The target is an HTH luxR-type domain-containing protein from Streptomyces.

Target sequence: MWRRARPAGAPAVARGEGFVSPGLTPRERDVLALLGRTMTNTQIARHLHIEESTAKTHVQSVLSKLGVHTRVEAALMASRAGL

Starting minibinder: SSEALLEAYSKSPSAGLAYFLNIFREMARENPGNPKKLGARLLGAWLEDDPPKNILEGQRAIAEYFIKEAKKAGDEDYVKELEKVLKEIEKKLQ

Predicted starting complex, target first:
Amino acid sequence: MWRRARPAGAPAVARGEGFVSPGLTPRERDVLALLGRTMTNTQIARHLHIEESTAKTHVQSVLSKLGVHTRVEAALMASRAGL
Amino acid sequence: SSEALLEAYSKSPSAGLAYFLNIFREMARENPGNPKKLGARLLGAWLEDDPPKNILEGQRAIAEYFIKEAKKAGDEDYVKELEKVLKEIEKKLQ
Repeated sequence: MWRRARPAGAPAVARGEGFVSPGLTPRERDVLALLGRTMTNTQIARHLHIEESTAKTHVQSVLSKLGVHTRVEAALMASRAGL
Repeated sequence: SSEALLEAYSKSPSAGLAYFLNIFREMARENPGNPKKLGARLLGAWLEDDPPKNILEGQRAIAEYFIKEAKKAGDEDYVKELEKVLKEIEKKLQ
């Protein structure tokens, strides 16, 4: 047993693993992943089988929780997180 | 505040262009299997945020820049995709 082994996730973050999604619900994390695939609100709504207005609300909540201003910024964050 | 940052960013089209080219560059590096249409998809998706007209003007400049580069590369399919996005931007500017 190598219990005194170095931490696998030392303070320096690995690509795709170092970005923590602060306080996102499971549905909001799904939406963030779809934003990373550059989906529109219509495409997100279709993919999740929800109304477009509901998808827009989820997107706005994701942007707010991530502290970003645009879905393009959220898309980059999702891409870096490997979503 | 975040609104002030967005507004300041949009007041300088050259700063707006540099910012979105950096995002495009970073996402292309993270998604090497799908770089061809990334610029068009990012611009198209961004229109979903209902950006104000000064941001739309910056987006138009970015789209025109991408079209110019795609034409130089002879990438007719990408030109057509970018022209679709440019038409949507211009429609929202009216």

All structures and binding changes described here are computed predictions, not measurements.

In the L5R mutant, the interaction with the target is predicted to strengthen. Neither leucine nor arginine at this helix 1 position keeps a steady contact with the target, so the benefit may be indirect. The binder's F20, I23 and F24 now settle against target T70, E73 and V72, respectively, while its E48 comes off target R71. This mutant becomes the working design.

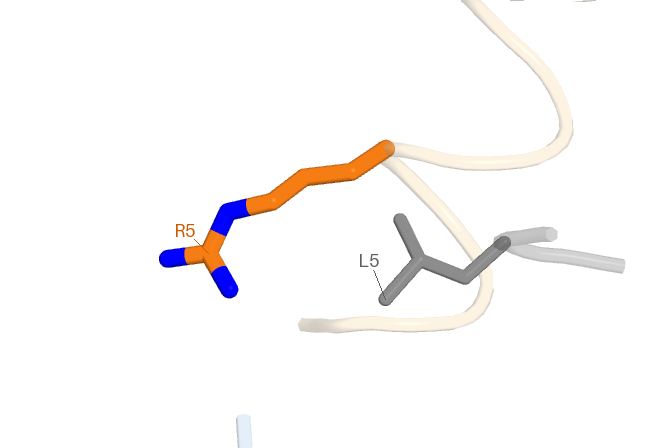
L5R, with the old binder overlaid on the new pose, the old side chain gray and the new one orange; target residues, otherwise blue, are too distant to appear. These views use one predicted model apiece and draw its polar contacts as dashes; the text follows the consensus of the predictions, so the two can differ.

Carrying Y19H, the binder is severely impaired in predicted binding relative to the working design. Y19, on helix 2, lies against target E73 and hydrogen-bonds to it; with histidine, the binder cannot be placed reliably. The shorter side chain may fail to reach the glutamate. Tyrosine stays.

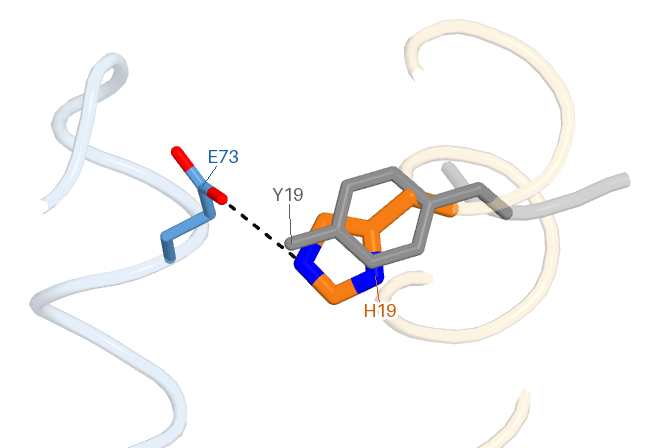
Y19H on the binder, beside target E73.

L6M appears detrimental to modelled binding. Leucine and methionine both rest on target H69 from helix 1, so the contacts do not explain the loss, though a more flexible chain may cost more to hold in place. Leucine is retained.

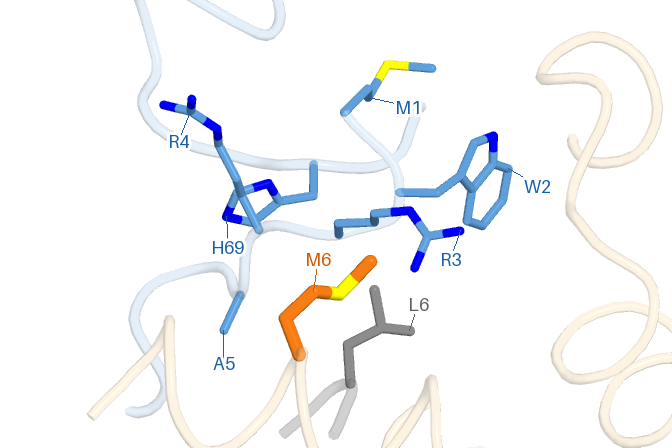
L6M with target H69 and M1 through A5, the old binder overlaid on the new pose.

The E3K mutant is expected to bind much less strongly. This helix 1 residue still touches target H69, and binder S2 gains a hydrogen bond to the backbone of target G67. However, binder A45 stops packing against target R71, and binder D50 loses its salt bridge to target K56. A positive charge near target R3 may be unsettling the fit, and the replacement is dropped.

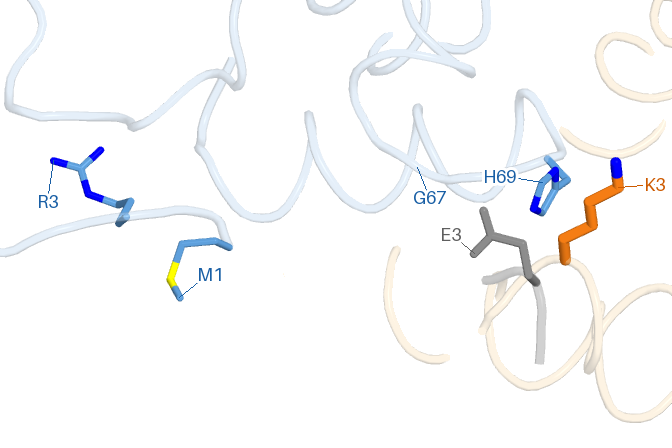
E3K among target M1, R3, G67 and H69.

A45K is predicted to leave the binder far less able to bind the target. A45, on helix 3, nestles against target T40 and R71, and its backbone hydrogen-bonds to R71. With lysine, no dependable arrangement of the complex emerges. So close an approach probably leaves no room for a long, positive side chain beside an arginine, and alanine stays.

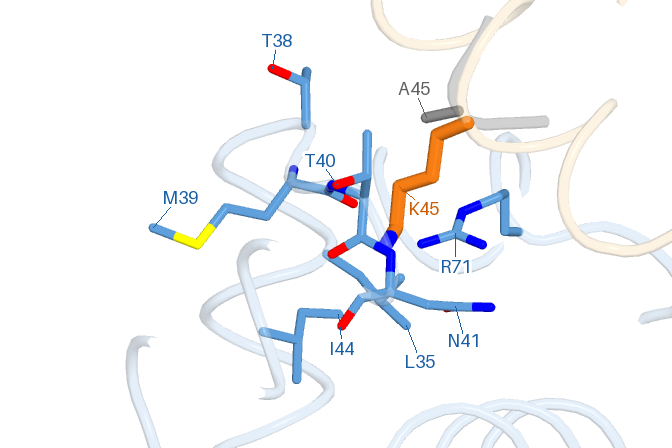
A45K overlaid on the earlier pose, with target residues including T38, T40, N41 and R71.

In the D49V mutant, the computed interaction is greatly weakened. D49, also on helix 3, lies against target R71, hydrogen-bonds to its backbone and forms a salt bridge with it. Valine can make neither polar interaction, which likely explains why the binder's position becomes uncertain. Aspartate is kept.

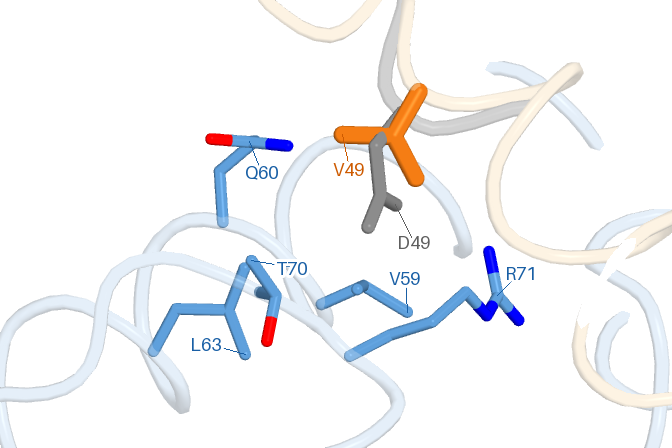
D49V overlaid on the earlier pose, with target V59, Q60, L63, T70 and R71.

With R41Q, the binder's predicted binding falls far below that of the working design. R41 hydrogen-bonds to target T38 from helix 3, whereas the mutant has no convincing placement on the target. Glutamine can donate hydrogen bonds too, so arginine's reach or charge may be what matters. R41 remains.

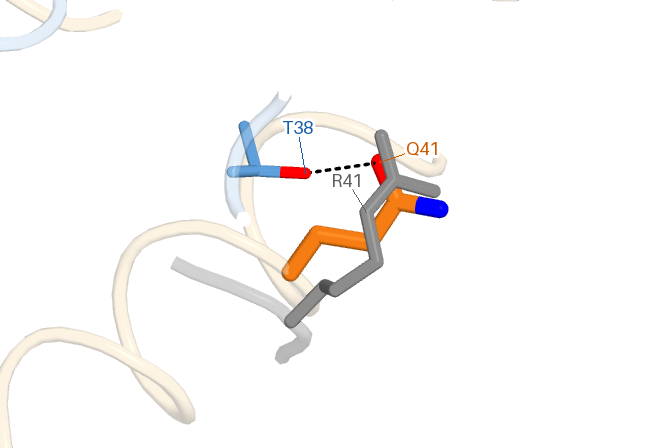
R41Q next to target T38.

E30L appears beneficial to predicted binding. On helix 2 of the working design, the glutamate touches only target S79, while leucine lies against both S79 and R80. It plausibly fits along the aliphatic stretch of the arginine without the cost of partly burying a carboxylate. E30L joins L5R in the working design.

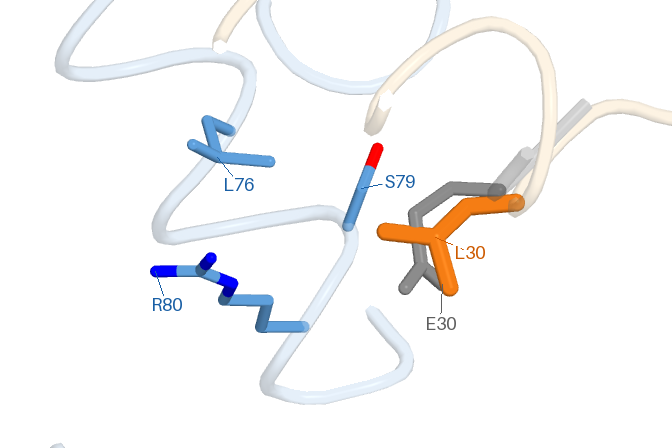
E30L with target L76, S79 and R80.

The L6F mutant is expected to bind about as strongly as the working design. The ring keeps leucine's contact with target H69 and extends to T70, and hydrogen bonds form from binder Y19 to target T70 and from binder D49 to the target R71 backbone. Meanwhile binder F20 leaves target T70 and V72, and binder A45 loses its packing on target R71. Gains and losses seem to cancel, and leucine stays.

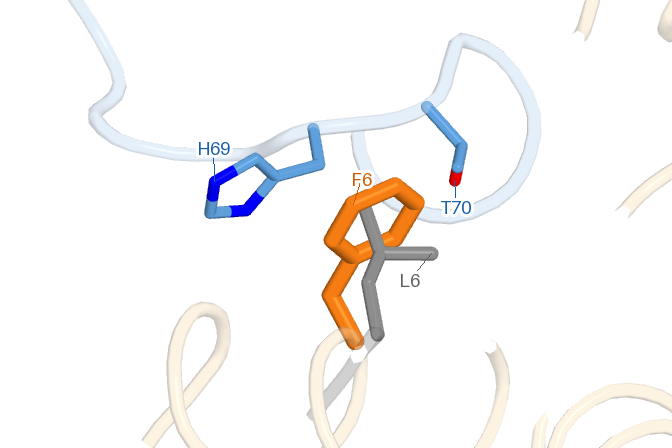
L6F beside target H69 and T70.

L30K is predicted to leave the binder about as able to bind as before. Lysine covers target S79 and R80 as leucine does, while contacts elsewhere reshuffle, mostly around target T70. Since both residues serve, the earlier gain may reflect aliphatic packing or removal of the acid more than a need for a wholly nonpolar side chain. The working design keeps L30.

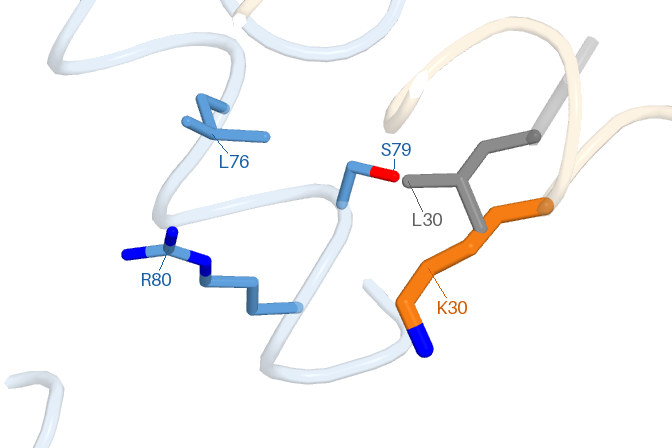
L30K with target L76, S79 and R80.

In the D50E mutant, the modelled interaction is strengthened. D50, in the loop after helix 3, pairs with target K56 in the starting design but has no steady partner in the working design. Glutamate restores that salt bridge, presumably because its extra methylene spans the gap more easily. Binder L6 and Y19 also engage target T70, and binder E48 gains a hydrogen bond to target N41, although binder F20 and A45 lose packing. D50E is carried forward.

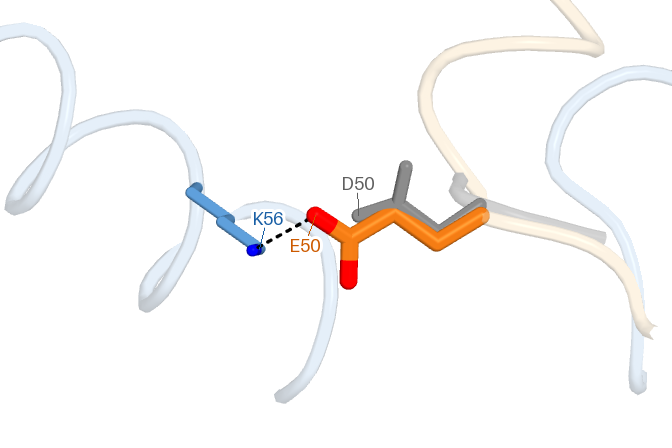
D50E and target K56, the old binder overlaid on the new pose.

Carrying L42F, the binder is heavily impaired in computed binding. L42, on helix 3, sits against target T38 and V72, and phenylalanine keeps both and adds A75. Some helix 2 packing is gained too, but binder S2 and R5 lose their hydrogen bond and salt bridge to target E73, and binder Y19 loses its hydrogen bond to target T70. The larger ring may lever these polar contacts apart. Leucine stays.

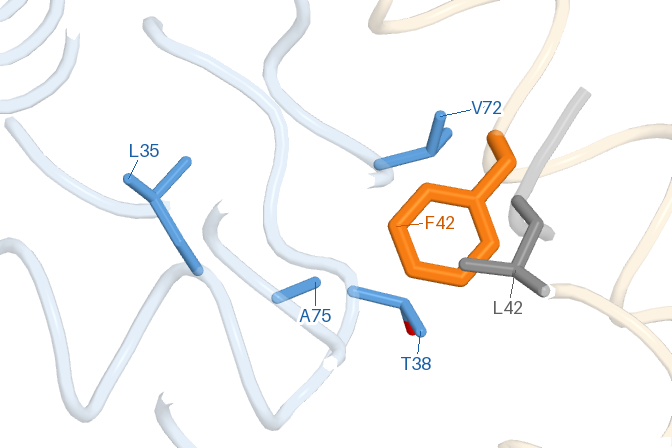
L42F among target L35, T38, V72 and A75.

E3S appears largely inconsequential for predicted binding. Serine touches target H69 just as glutamate does, and a close approach of like charges, binder E48 and target E52, disappears without evident benefit. The acid at position 3 thus seems dispensable, suggesting that the trouble with E3K comes from the lysine itself. The working design keeps E3.

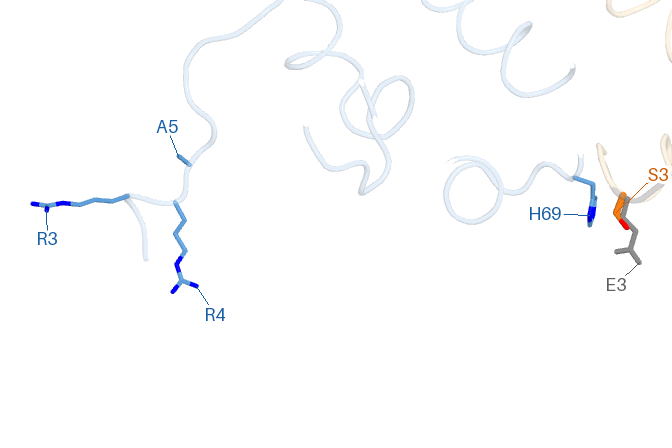
E3S with target R3, R4, A5 and H69.

The L42Y mutant is expected to bind far less strongly. Tyrosine holds on to target T38 but loses V72, and the binder shifts on the target. Its L6 and Y19 let go of target T70, while its F20 moves onto that residue and its D49 gains a salt bridge to target R71. Taken with L42F, this suggests a site too tight for an aromatic ring, and leucine is again retained.

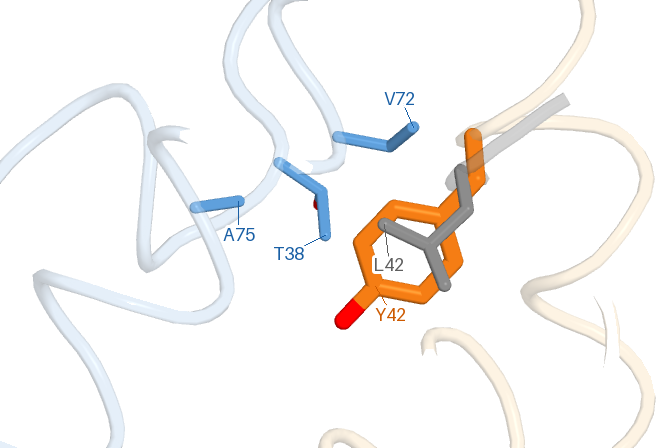
L42Y with target T38, V72 and A75.

D49N is predicted to leave the binder much less able to bind the target. Asparagine still touches and hydrogen-bonds to target R71, but the bond to its backbone is gone. So are the polar links from binder R5, Y19 and E48 to target E73, T70 and N41, respectively, although binder F20 regains target V72. With both valine and a similarly shaped amide faring badly, the negative charge seems to be the key property. D49 stays.

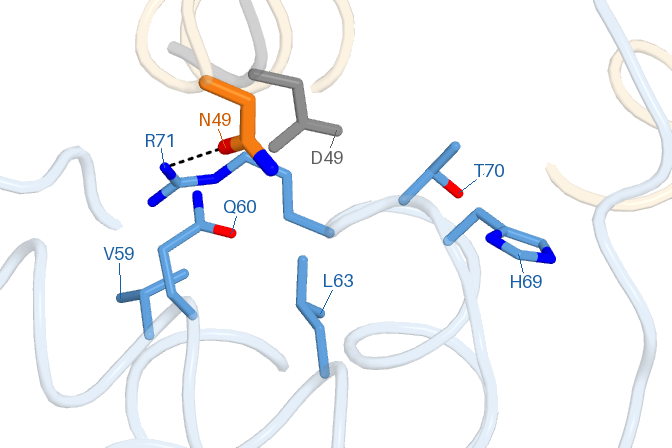
D49N with target residues including L63, H69, T70 and R71.

In the G16M mutant, the predicted interaction is strengthened. Neither residue at this helix 2 position makes a lasting contact with the target, and binder S2 and L6 actually lose contacts with target E73 and T70, respectively. The contacts therefore do not explain the gain. Methionine favors a helix more than glycine does and may steady the binder's own fold. G16M is kept.

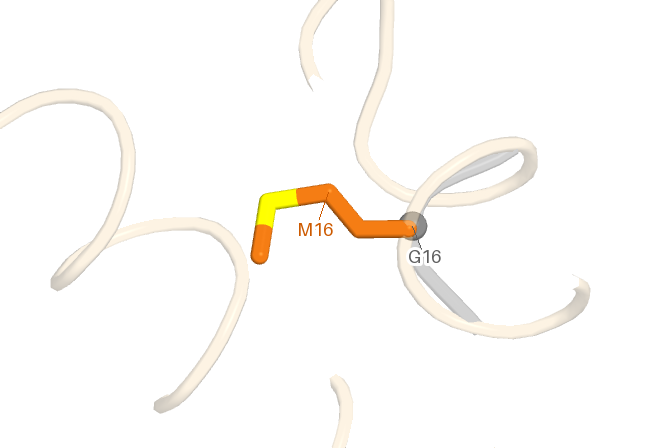
G16M, the old binder overlaid on the new pose, with no target residue near enough to draw.

The best design overall combines L5R, G16M, E30L and D50E. Its interface is modelled with confidence, and it is predicted to bind far better than the starting design.

Final sequence: SSEARLEAYSKSPSAMLAYFLNIFREMARLNPGNPKKLGARLLGAWLEDEPPKNILEGQRAIAEYFIKEAKKAGDEDYVKELEKVLKEIEKKLQ

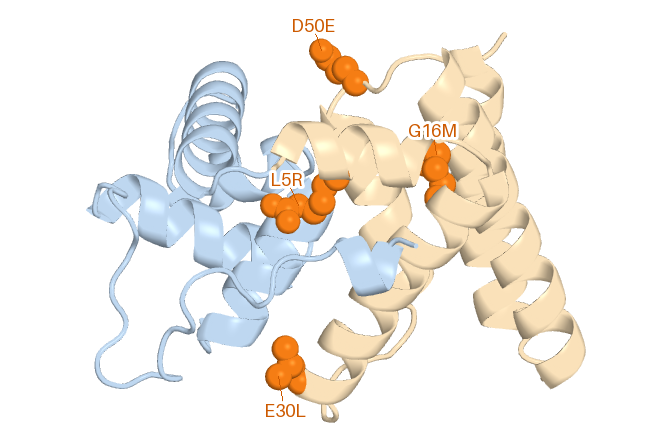
The final complex, with the target pale blue, the binder pale orange and the side chains that differ from the start as orange spheres.

For this target, the predictions favor an interface carried by binder helices 2 and 3. On helix 2, they favor tyrosine at 19, hydrogen-bonding to target T70 and E73, and a side chain with an aliphatic stretch at 30, leucine or lysine, against target S79 and R80. Binder I23 and M27 cover the nonpolar patch of target V72, A75 and L76, though neither is varied here. Along helix 3 and the following loop, they favor arginine at 41 for target T38, leucine at 42 for target T38 and V72, a small alanine at 45 and a charged aspartate at 49 for target R71, and glutamate at 50 to reach target K56.

The binder's periphery is more forgiving: position 3 accepts glutamate or serine and position 6 leucine or phenylalanine, while R5 and M16 are predicted to help for less certain reasons. The predictions disfavor lysine at 3 or 45, methionine at 6, aromatic rings at 42, shorter side chains at 19 or 41, and loss of the charge at 49. Added packing does not seem to pay when it costs the polar contacts around target T70, R71 and E73.